# A nanobody on the strands and loops of an SCP2 domain

A phenylalanine sits on one strand of this target, a bacterial SCP2 domain-containing protein, offering a flat, greasy ring in a site dotted with lysines and aspartates. Here we follow a nanobody modelled against that surface. Every structure and binding outcome is a computed prediction, and nothing has been measured.

Target: MKFSFLLYALKIKIQKAAKKSAEFKEHLKEKNFTLVIKTADGKRGRFFTFLNGDVISKKGDDTNANVSLIWKDADSAFKIMASGNNEETMKALQNGILKLEGDAQLALWFTGTIKMMMKA

Starting nanobody: QVQLQESGGGLVQPGGSLRLSCAASGSISSIEVGGWYRQAPGKQREPVAISDDRGYTIYAEPVKGRFTISRDNAQNKVYLQMNSLKPEDTAVYYCWLLFYGEDPASWGQGTQVTVSS

Predicted starting complex, target first:
């Protein structure tokens, strides 16, 4: 529940930042792709499709997403994502709490996008 | 289980037009989000056009003004009208549909579009 709400809040924050900042909206135009953030058991997740400066996001999975961020479980995901600490995210990737499937360059772009959004 | 079938692809000269159709079978609910993706040789699959359940449409910049996504929610169909086609539009085109209450989103098998003189 906390994890699913955090993902919904993330969608809203991205959309609001794109409306308020032309610079952020221009940044979003750099990549057109779909990213999924989900739990390994497949019970919780949300996709984000970035297209021409906009994002469309719904609860659920997309098995052909360009990149998937797969958390071992929802509690670990919430704790680390809510911290906003990129170092903890990298540690989670190194120790298997977070798995990356697909295009790592798109995952890096996404994390940089979130960092840019949080500074605004 | 939902199955999607694209049709309308083919070989066309530059400047030509094609209309892609995506028909869904096996679903009892309506389309929440409909879209078209494409994959050119040696490249990753990328979104081209998306239509949400509020009628919002979004297009990739290279196709904006030339492609039009539309949907027939009563028949669970999505279309992509492609005008002024260019060789760089050559790709396999996939429809992608999310139905209310369904998870994950459904993908079609793809239809080849080749734009060549």
């Amino acid at each position: 529940m906390k994890f699913s709400f955090l993902l919904y809040a993330l969608k809203i924050k991205i959309q609001k930042a794109a409306k308020k900042s032309a610079e952020f909206k221009e940044h979003l135009k750099e990549k057109n792709f779909t990213l999924v953030i989900k739990t390994a058991d497949g019970k919780r997740g949300r996709f984000f499709t970035f297209l021409n400066g906009d994002v469309i996001s719904k609860k659920g999975d997309d098995t052909n997403a360009n990149v998937s961020l797969i958390w071992k479980d929802a509690d670990s995901a919430f704790k680390i994502m809510a911290s906003g600490n990129n170092e903890e995210t990298m540690k989670a990737l190194q120790n298997g709490i977070l798995k990356l499937e697909g295009d790592a360059q798109l995952a890096l772009w996404f994390t940089g996008t979130i960092k840019m959004m949080m500074k605004a | 289980q939902v199955q999607l079938q694209e049709s309308g692809g083919g070989l066309v000269q530059p400047g030509g037009s094609l209309r892609l159709s995506c028909a869904a079978s096996g679903s009892i609910s309506s389309i929440e989000v409909g879209g078209w993706y494409r994959q050119a040789p040696g490249k990753q699959r990328e979104p081209v056009a998306i239509s949400d359940d509020r009628g919002y449409t979004i297009y990739a910049e290279p196709v904006k003004g030339r492609f039009t996504i539309s949907r027939d929610n009563a028949q669970n169909k999505v279309y992509l009208q492609m005008n002024s086609l260019k060789p760089e539009d050559t790709a396999v085109y996939y429809c992608w549909l999310l139905f209310y209450g369904e998870d994950p989103a459904s993908w079609g098998q793809g239809t080849q579009v080749t734009v060549s003189s």

Residues are numbered sequentially along each chain, without an antibody numbering scheme. Mutations always belong to the nanobody, and each candidate is built on and compared with the template, the best design so far.

At the start, the nanobody's CDR3 covers that ring, target Phe47, and follows the loop from target Gly60 to Asn64. CDR2 lies on target Leu51 and Ile56, while Glu32 in CDR1 pairs with target Lys58.

## The strands around target Phe47

The first candidate combines G34M, I58R and L98Y, and is predicted to bind better. In CDR2, arginine keeps isoleucine's contact with target Leu51 and forms a salt bridge to Asp54, though it also approaches the target's positive Lys25. In CDR3, tyrosine rests on target Phe47 and Lys58 as leucine did, adding a hydrogen bond to the Lys59 backbone. Met34 makes no lasting contact. The credit cannot be divided here, and all three enter the template.

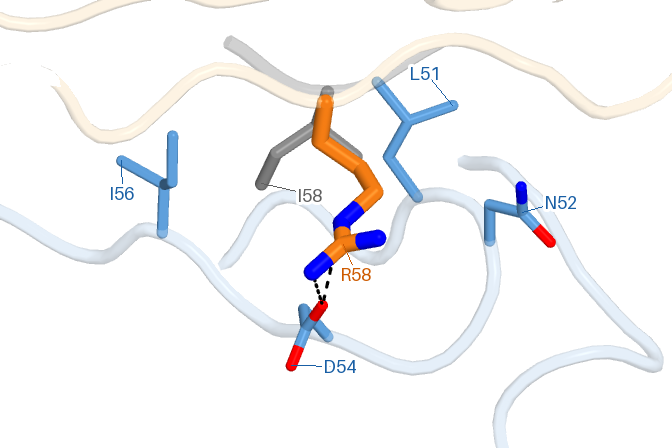
I58R beside target Leu51, Asn52, Asp54 and Ile56, with the old side chain gray, the new one orange and target residues blue. Each close-up shows one of several predicted models, with close polar atoms joined by dashes; the text counts only contacts that most of the models share.

With W96K, predicted binding is far worse. The CDR3 tryptophan lay against target Phe47, whereas lysine only grazes Asp62, and the nanobody's Tyr37 loses its hydrogen bonds to target Thr34 and Thr49. Giving up the ring contact probably costs more than this lysine returns.

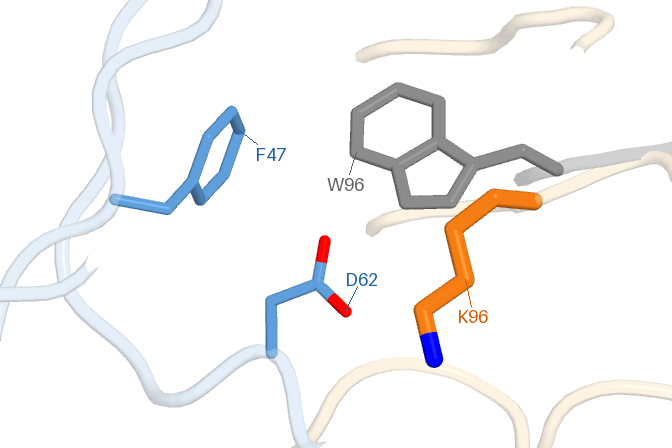
W96K with target Phe47 and Asp62.

Y56F, W96Y and Y98D together are also predicted to bind far worse. No reliable pose emerges, so the new contacts are unknown. The candidate alters both nanobody residues covering target Phe47, one to a charged aspartate, which is a plausible but unproven cause.

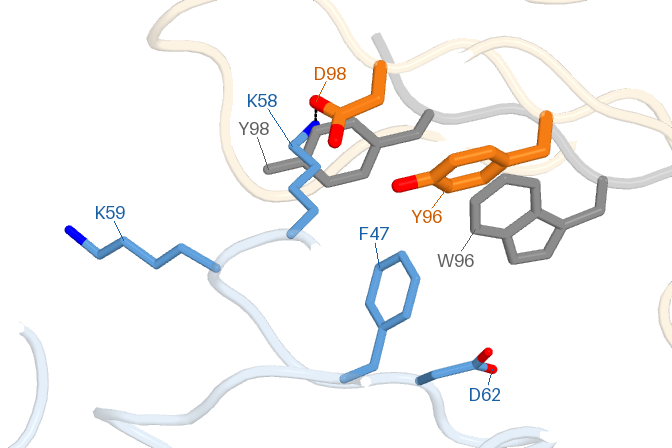
W96Y and Y98D with target Phe47, Lys58, Lys59 and Asp62.

Next come E32L, Y56R and Y98L, with a far worse binding prediction. Leu32 cannot keep the salt bridge to target Lys58, although the nanobody's Asp53 picks one up. Arg56 loses tyrosine's contacts with target Asp54 and Ile56. Leu98 still packs but has no hydroxyl to offer the target backbone.

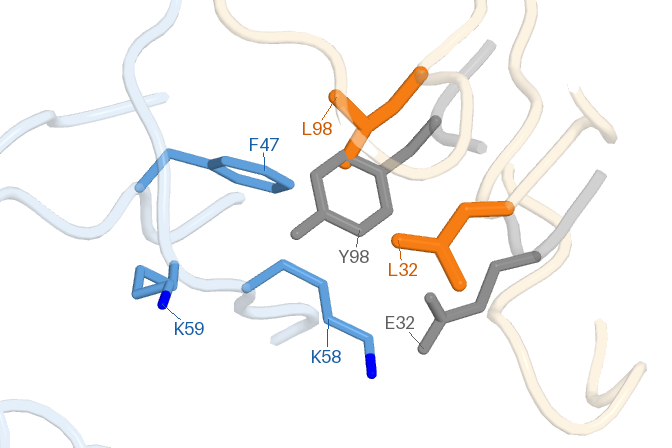
Y98L and E32L with target Phe47, Lys58 and Lys59.

Y98H leaves predicted binding about the same. Histidine stays on target Phe47 but gives up Lys58 and the Lys59 backbone. New contacts may compensate, as the nanobody's Val33 reaches target Phe47 and its Trp96 hydrogen-bonds to target Asp62. The template keeps tyrosine.

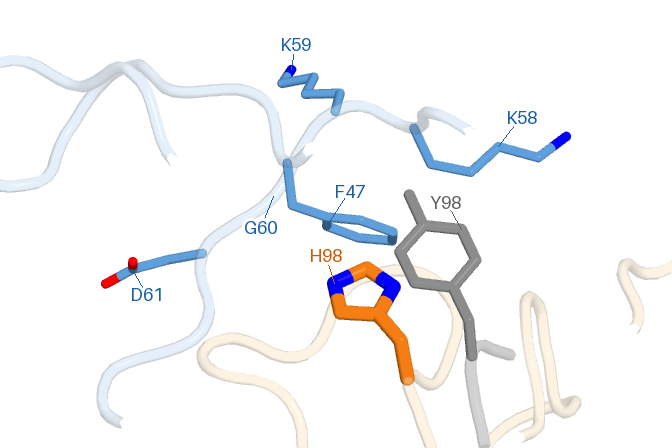
Y98H with target Phe47 and the stretch from Lys58 to Asp61.

## The acidic loop and its neighboring strands

D103N is predicted to bind better. The template's CDR3 aspartate had no stable contact, while asparagine settles on target Gly60 and hydrogen-bonds to the Asp61 backbone. The nanobody's Ala105 regains its own bond to that backbone. Removing a negative charge probably eases the approach to target Asp61 and Asp62. Asn103 joins the template.

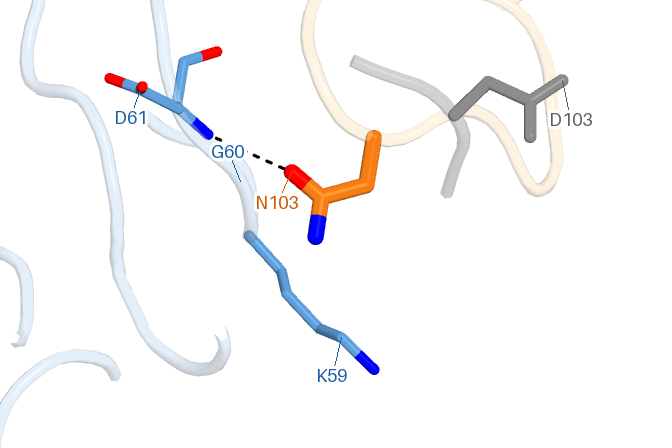
D103N beside target Lys59, Gly60 and Asp61.

Combining I50S, Y56F and N103D makes predicted binding far worse. Ile50 filled a patch formed by target Thr49, Leu51 and Ile56, which the small, polar serine hardly reaches. Phe56 lacks the hydroxyl that bonded to target Asp54, and Asp103 again lets go of the loop.

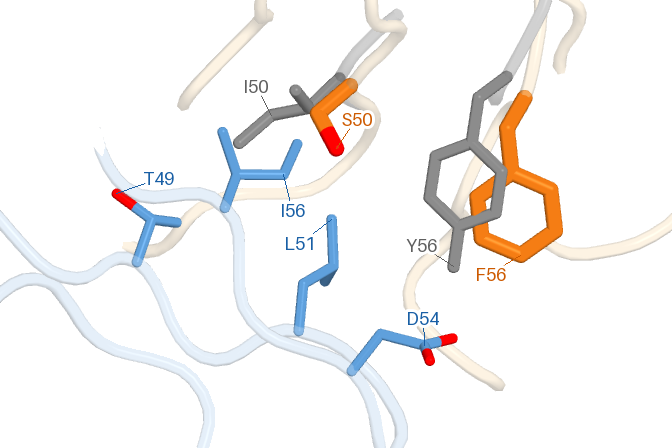
I50S and Y56F with target Thr49, Leu51, Asp54 and Ile56.

On this newer template, W96K is again predicted to bind far worse. Lysine now makes a salt bridge to target Asp62, but the contact with target Phe47 is gone. The charge pair alone apparently cannot replace tryptophan's packing and hydrogen bond.

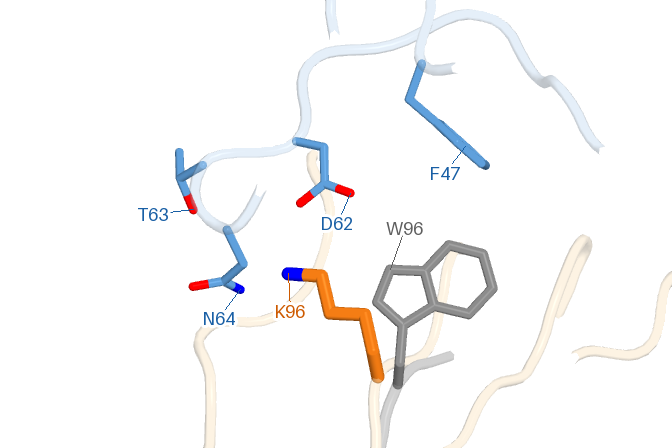
W96K with target Phe47, Asp62, Thr63 and Asn64.

The pair Y59F and Y98P yields far worse predicted binding. Phe59 in CDR2 keeps its backbone bond to target Asn52. Pro98 touches target Phe47 and Asp62 but loses Lys58 and Lys59, and the whole pose shifts. Proline's constrained backbone may be responsible, though it is not tested alone.

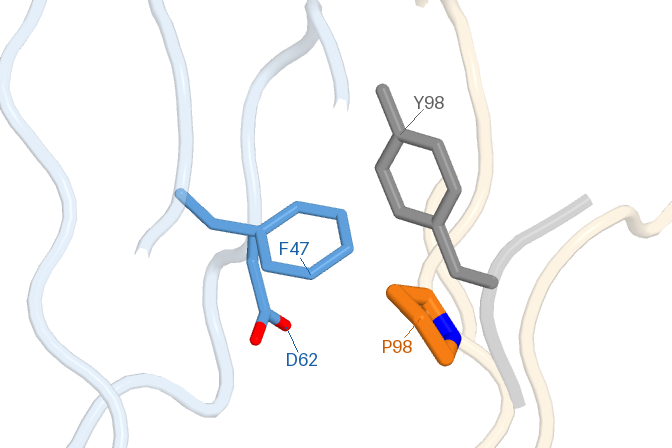
Y98P with target Phe47 and Asp62, the old nanobody laid onto the new pose.

A candidate carrying E32D, R58D and A105M is predicted to bind far worse. Asp32 preserves the salt bridge to target Lys58, and Met105 adds packing on target Phe47 and Asp62. The likeliest culprit is Asp58, which faces target Asp54 and turns attraction into repulsion.

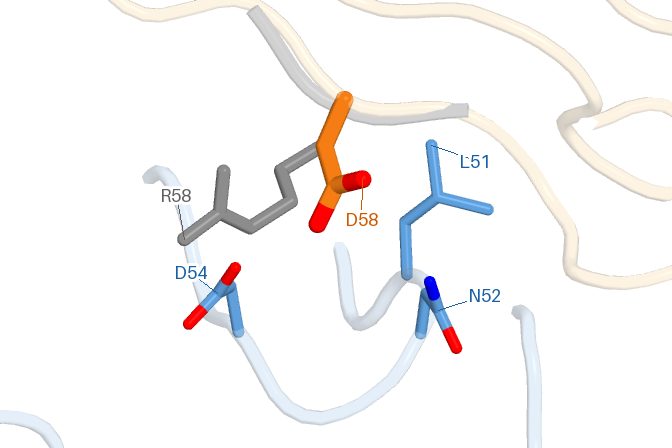
R58D beside target Leu51, Asn52 and Asp54.

## Around target Lys58 and the CDR3 loop

Predicted binding falls steeply with Y56N and Y98W. Tryptophan spreads over target Phe47, Lys58, Lys59 and Gly60, but without tyrosine's hydrogen bond, and the shorter Asn56 loses target Asp54. Touching more of the target does not guarantee a better design.

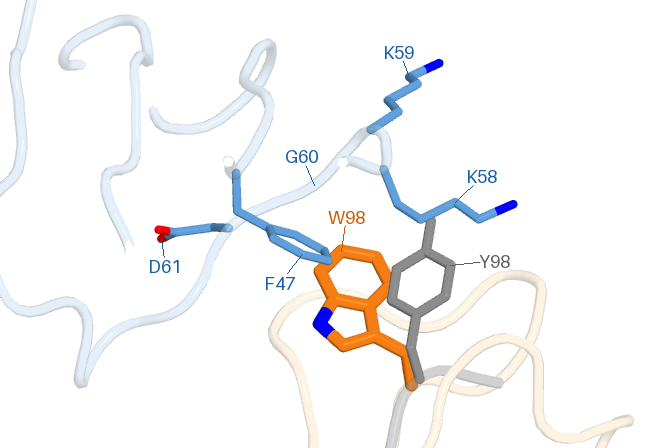
Y98W with target Phe47 and the stretch from Lys58 to Asp61.

E32Y, Y59H and N103K likewise give a candidate predicted to bind far worse. Tyr32 trades the salt bridge to target Lys58 for a hydrogen bond, while His59 keeps the backbone bond to target Asn52. Lys103 loses asparagine's hold on the acidic loop, despite carrying the complementary charge.

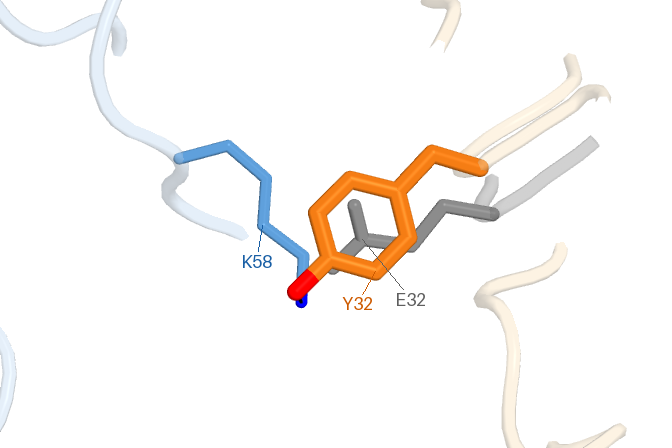
E32Y beside target Lys58.

E102S makes essentially no difference to predicted binding. Neither glutamate nor serine holds a contact from this CDR3 position, so the template keeps Glu102.

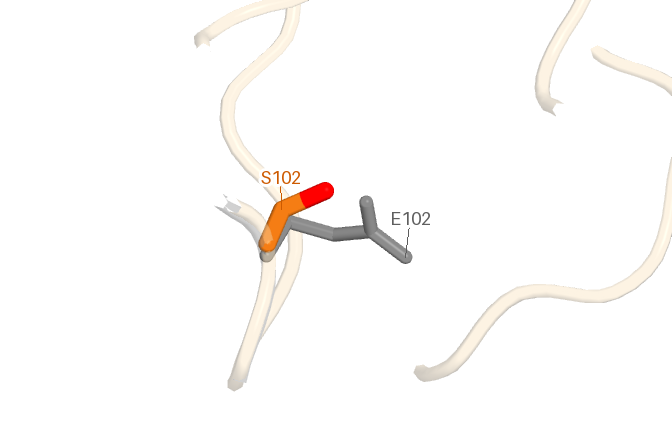
E102S, with no target residue close enough to draw.

Tried alone, W96Y is predicted to bind far worse. Tyrosine only brushes target Phe47 and drops the hydrogen bond to target Asp62. An aromatic ring is apparently not enough unless it sits firmly against its partner.

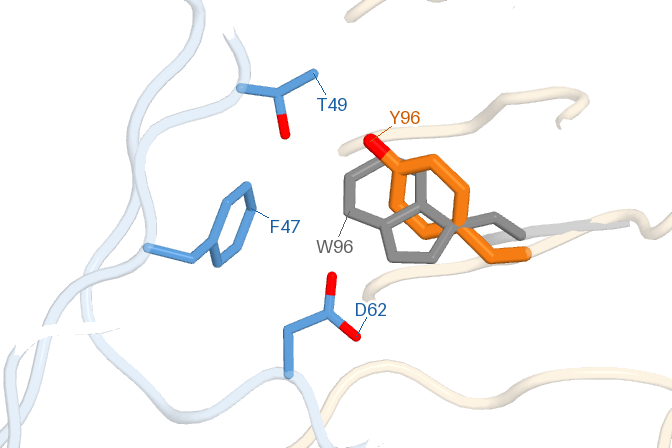
W96Y with target Phe47, Thr49 and Asp62.

## From target Asp54 to Asp62

Reverting with R58I makes predicted binding worse. Isoleucine packs on target Leu51, Asp54 and Ile56, but cannot form the salt bridge. This single mutation shows that arginine contributes, probably by pairing a long, greasy stem with a positive tip near target Asp54.

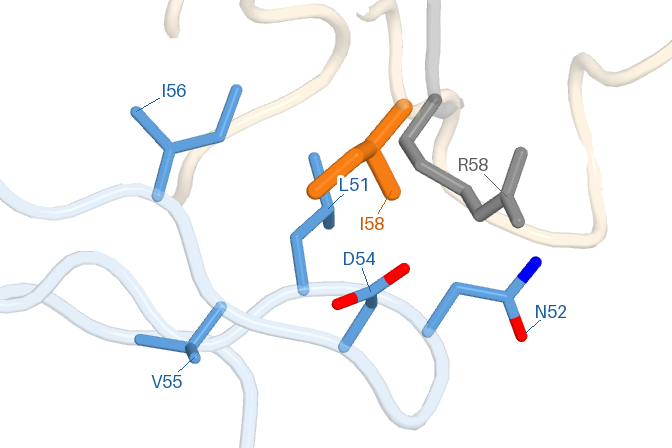
R58I with target Leu51, Asn52, Asp54, Val55 and Ile56.

Y59F with E102L is predicted to bind far worse. The mutated residues' own contacts do not explain it, since Phe59 keeps its bond to target Asn52 and Leu102 holds nothing. Farther off, the nanobody's Ala105 and Trp107 lose their hydrogen bonds to target Asp61 and Asp62.

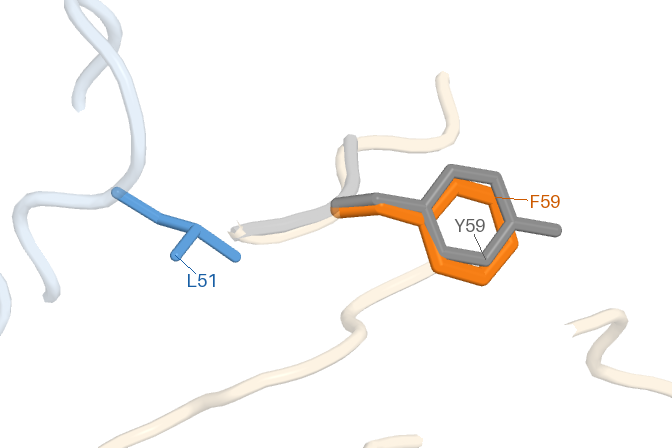
Y59F near target Leu51.

W96K paired with P104R is predicted to bind better. This time Lys96 both packs on target Phe47 and forms the salt bridge to Asp62. Arg104 lies against target Asp61 as proline did, and the nanobody's Ala105 now reaches target Phe47, although several hydrogen bonds elsewhere are lost.

Because W96K alone fared so poorly on the same template, P104R makes the difference in this pair. Replacing proline may let CDR3 reseat itself, and the added positive charge may suit the acidic loop. Arg104 is not tested alone, and both mutations enter the template.

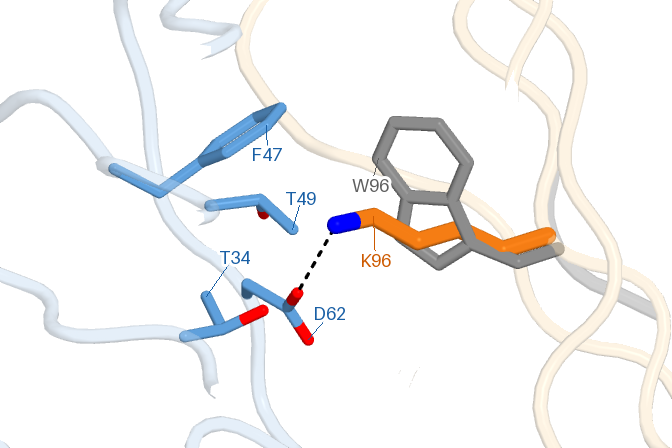
W96K with target Thr34, Phe47, Thr49 and Asp62.

With I50F, Y56R and N103W, the binding prediction is far worse. Phe50 covers the same patch as isoleucine, and Arg56 finds no steady partner. Trp103 keeps the backbone bond to target Asp61 and reaches target Lys43, Arg44 and Gly45. Its bulk may unsettle CDR3, since the nanobody's Lys96 leaves target Phe47 and its Tyr98 loses the bond to target Lys59.

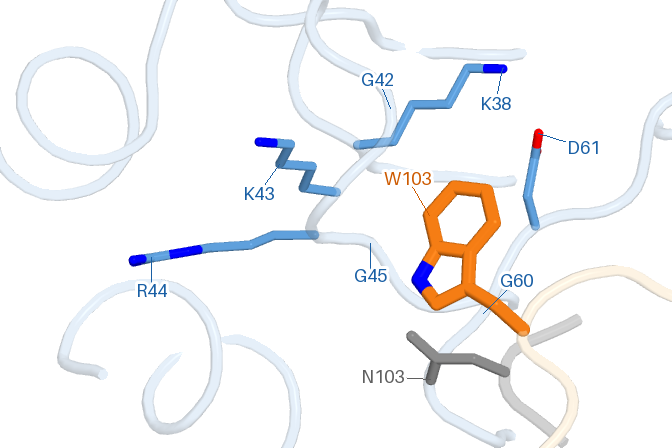
N103W with target Lys43, Arg44, Gly45, Gly60 and Asp61.

## The whole interface

The best design carries G34M, I58R, W96K, L98Y, D103N and P104R. It is predicted to bind far better than the starting nanobody, with a confidently modelled interface.

Final nanobody: QVQLQESGGGLVQPGGSLRLSCAASGSISSIEVMGWYRQAPGKQREPVAISDDRGYTRYAEPVKGRFTISRDNAQNKVYLQMNSLKPEDTAVYYCKLYFYGENRASWGQGTQVTVSS

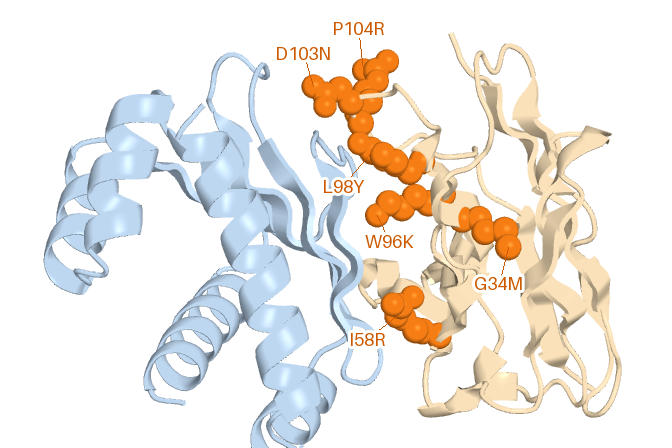
The final complex, with the target pale blue, the nanobody pale orange and side chains that differ from the start as orange spheres.

The predictions favor keeping target Phe47 covered from nanobody positions 96 and 98. Position 96 suits tryptophan, or lysine when Arg104 accompanies it. Position 98 suits tyrosine, which packs and reaches the target backbone, and it tolerates histidine.

Along the target's acidic loop, they favor neutral Asn103 and backbone hydrogen bonds from nanobody positions 103 and 105. On the strands they favor the nanobody's Arg58 near target Asp54, although the final model shows packing there without the earlier salt bridge. The best design also retains hydrophobic Ile50 over target Leu51 and Ile56, and acidic Glu32 against target Lys58. Its framework helps too, with Pro47 on target Phe33 and Leu51, and Trp107 on target Asp62 and Asn64.

The predictions argue against aspartate at nanobody positions 58 and 103, both near target acids, and against tyrosine or an unaccompanied lysine at 96. Every candidate that replaces the nanobody's Tyr56 or Tyr59 is predicted to bind far worse, but each has other mutations too, so keeping those tyrosines is only a precaution.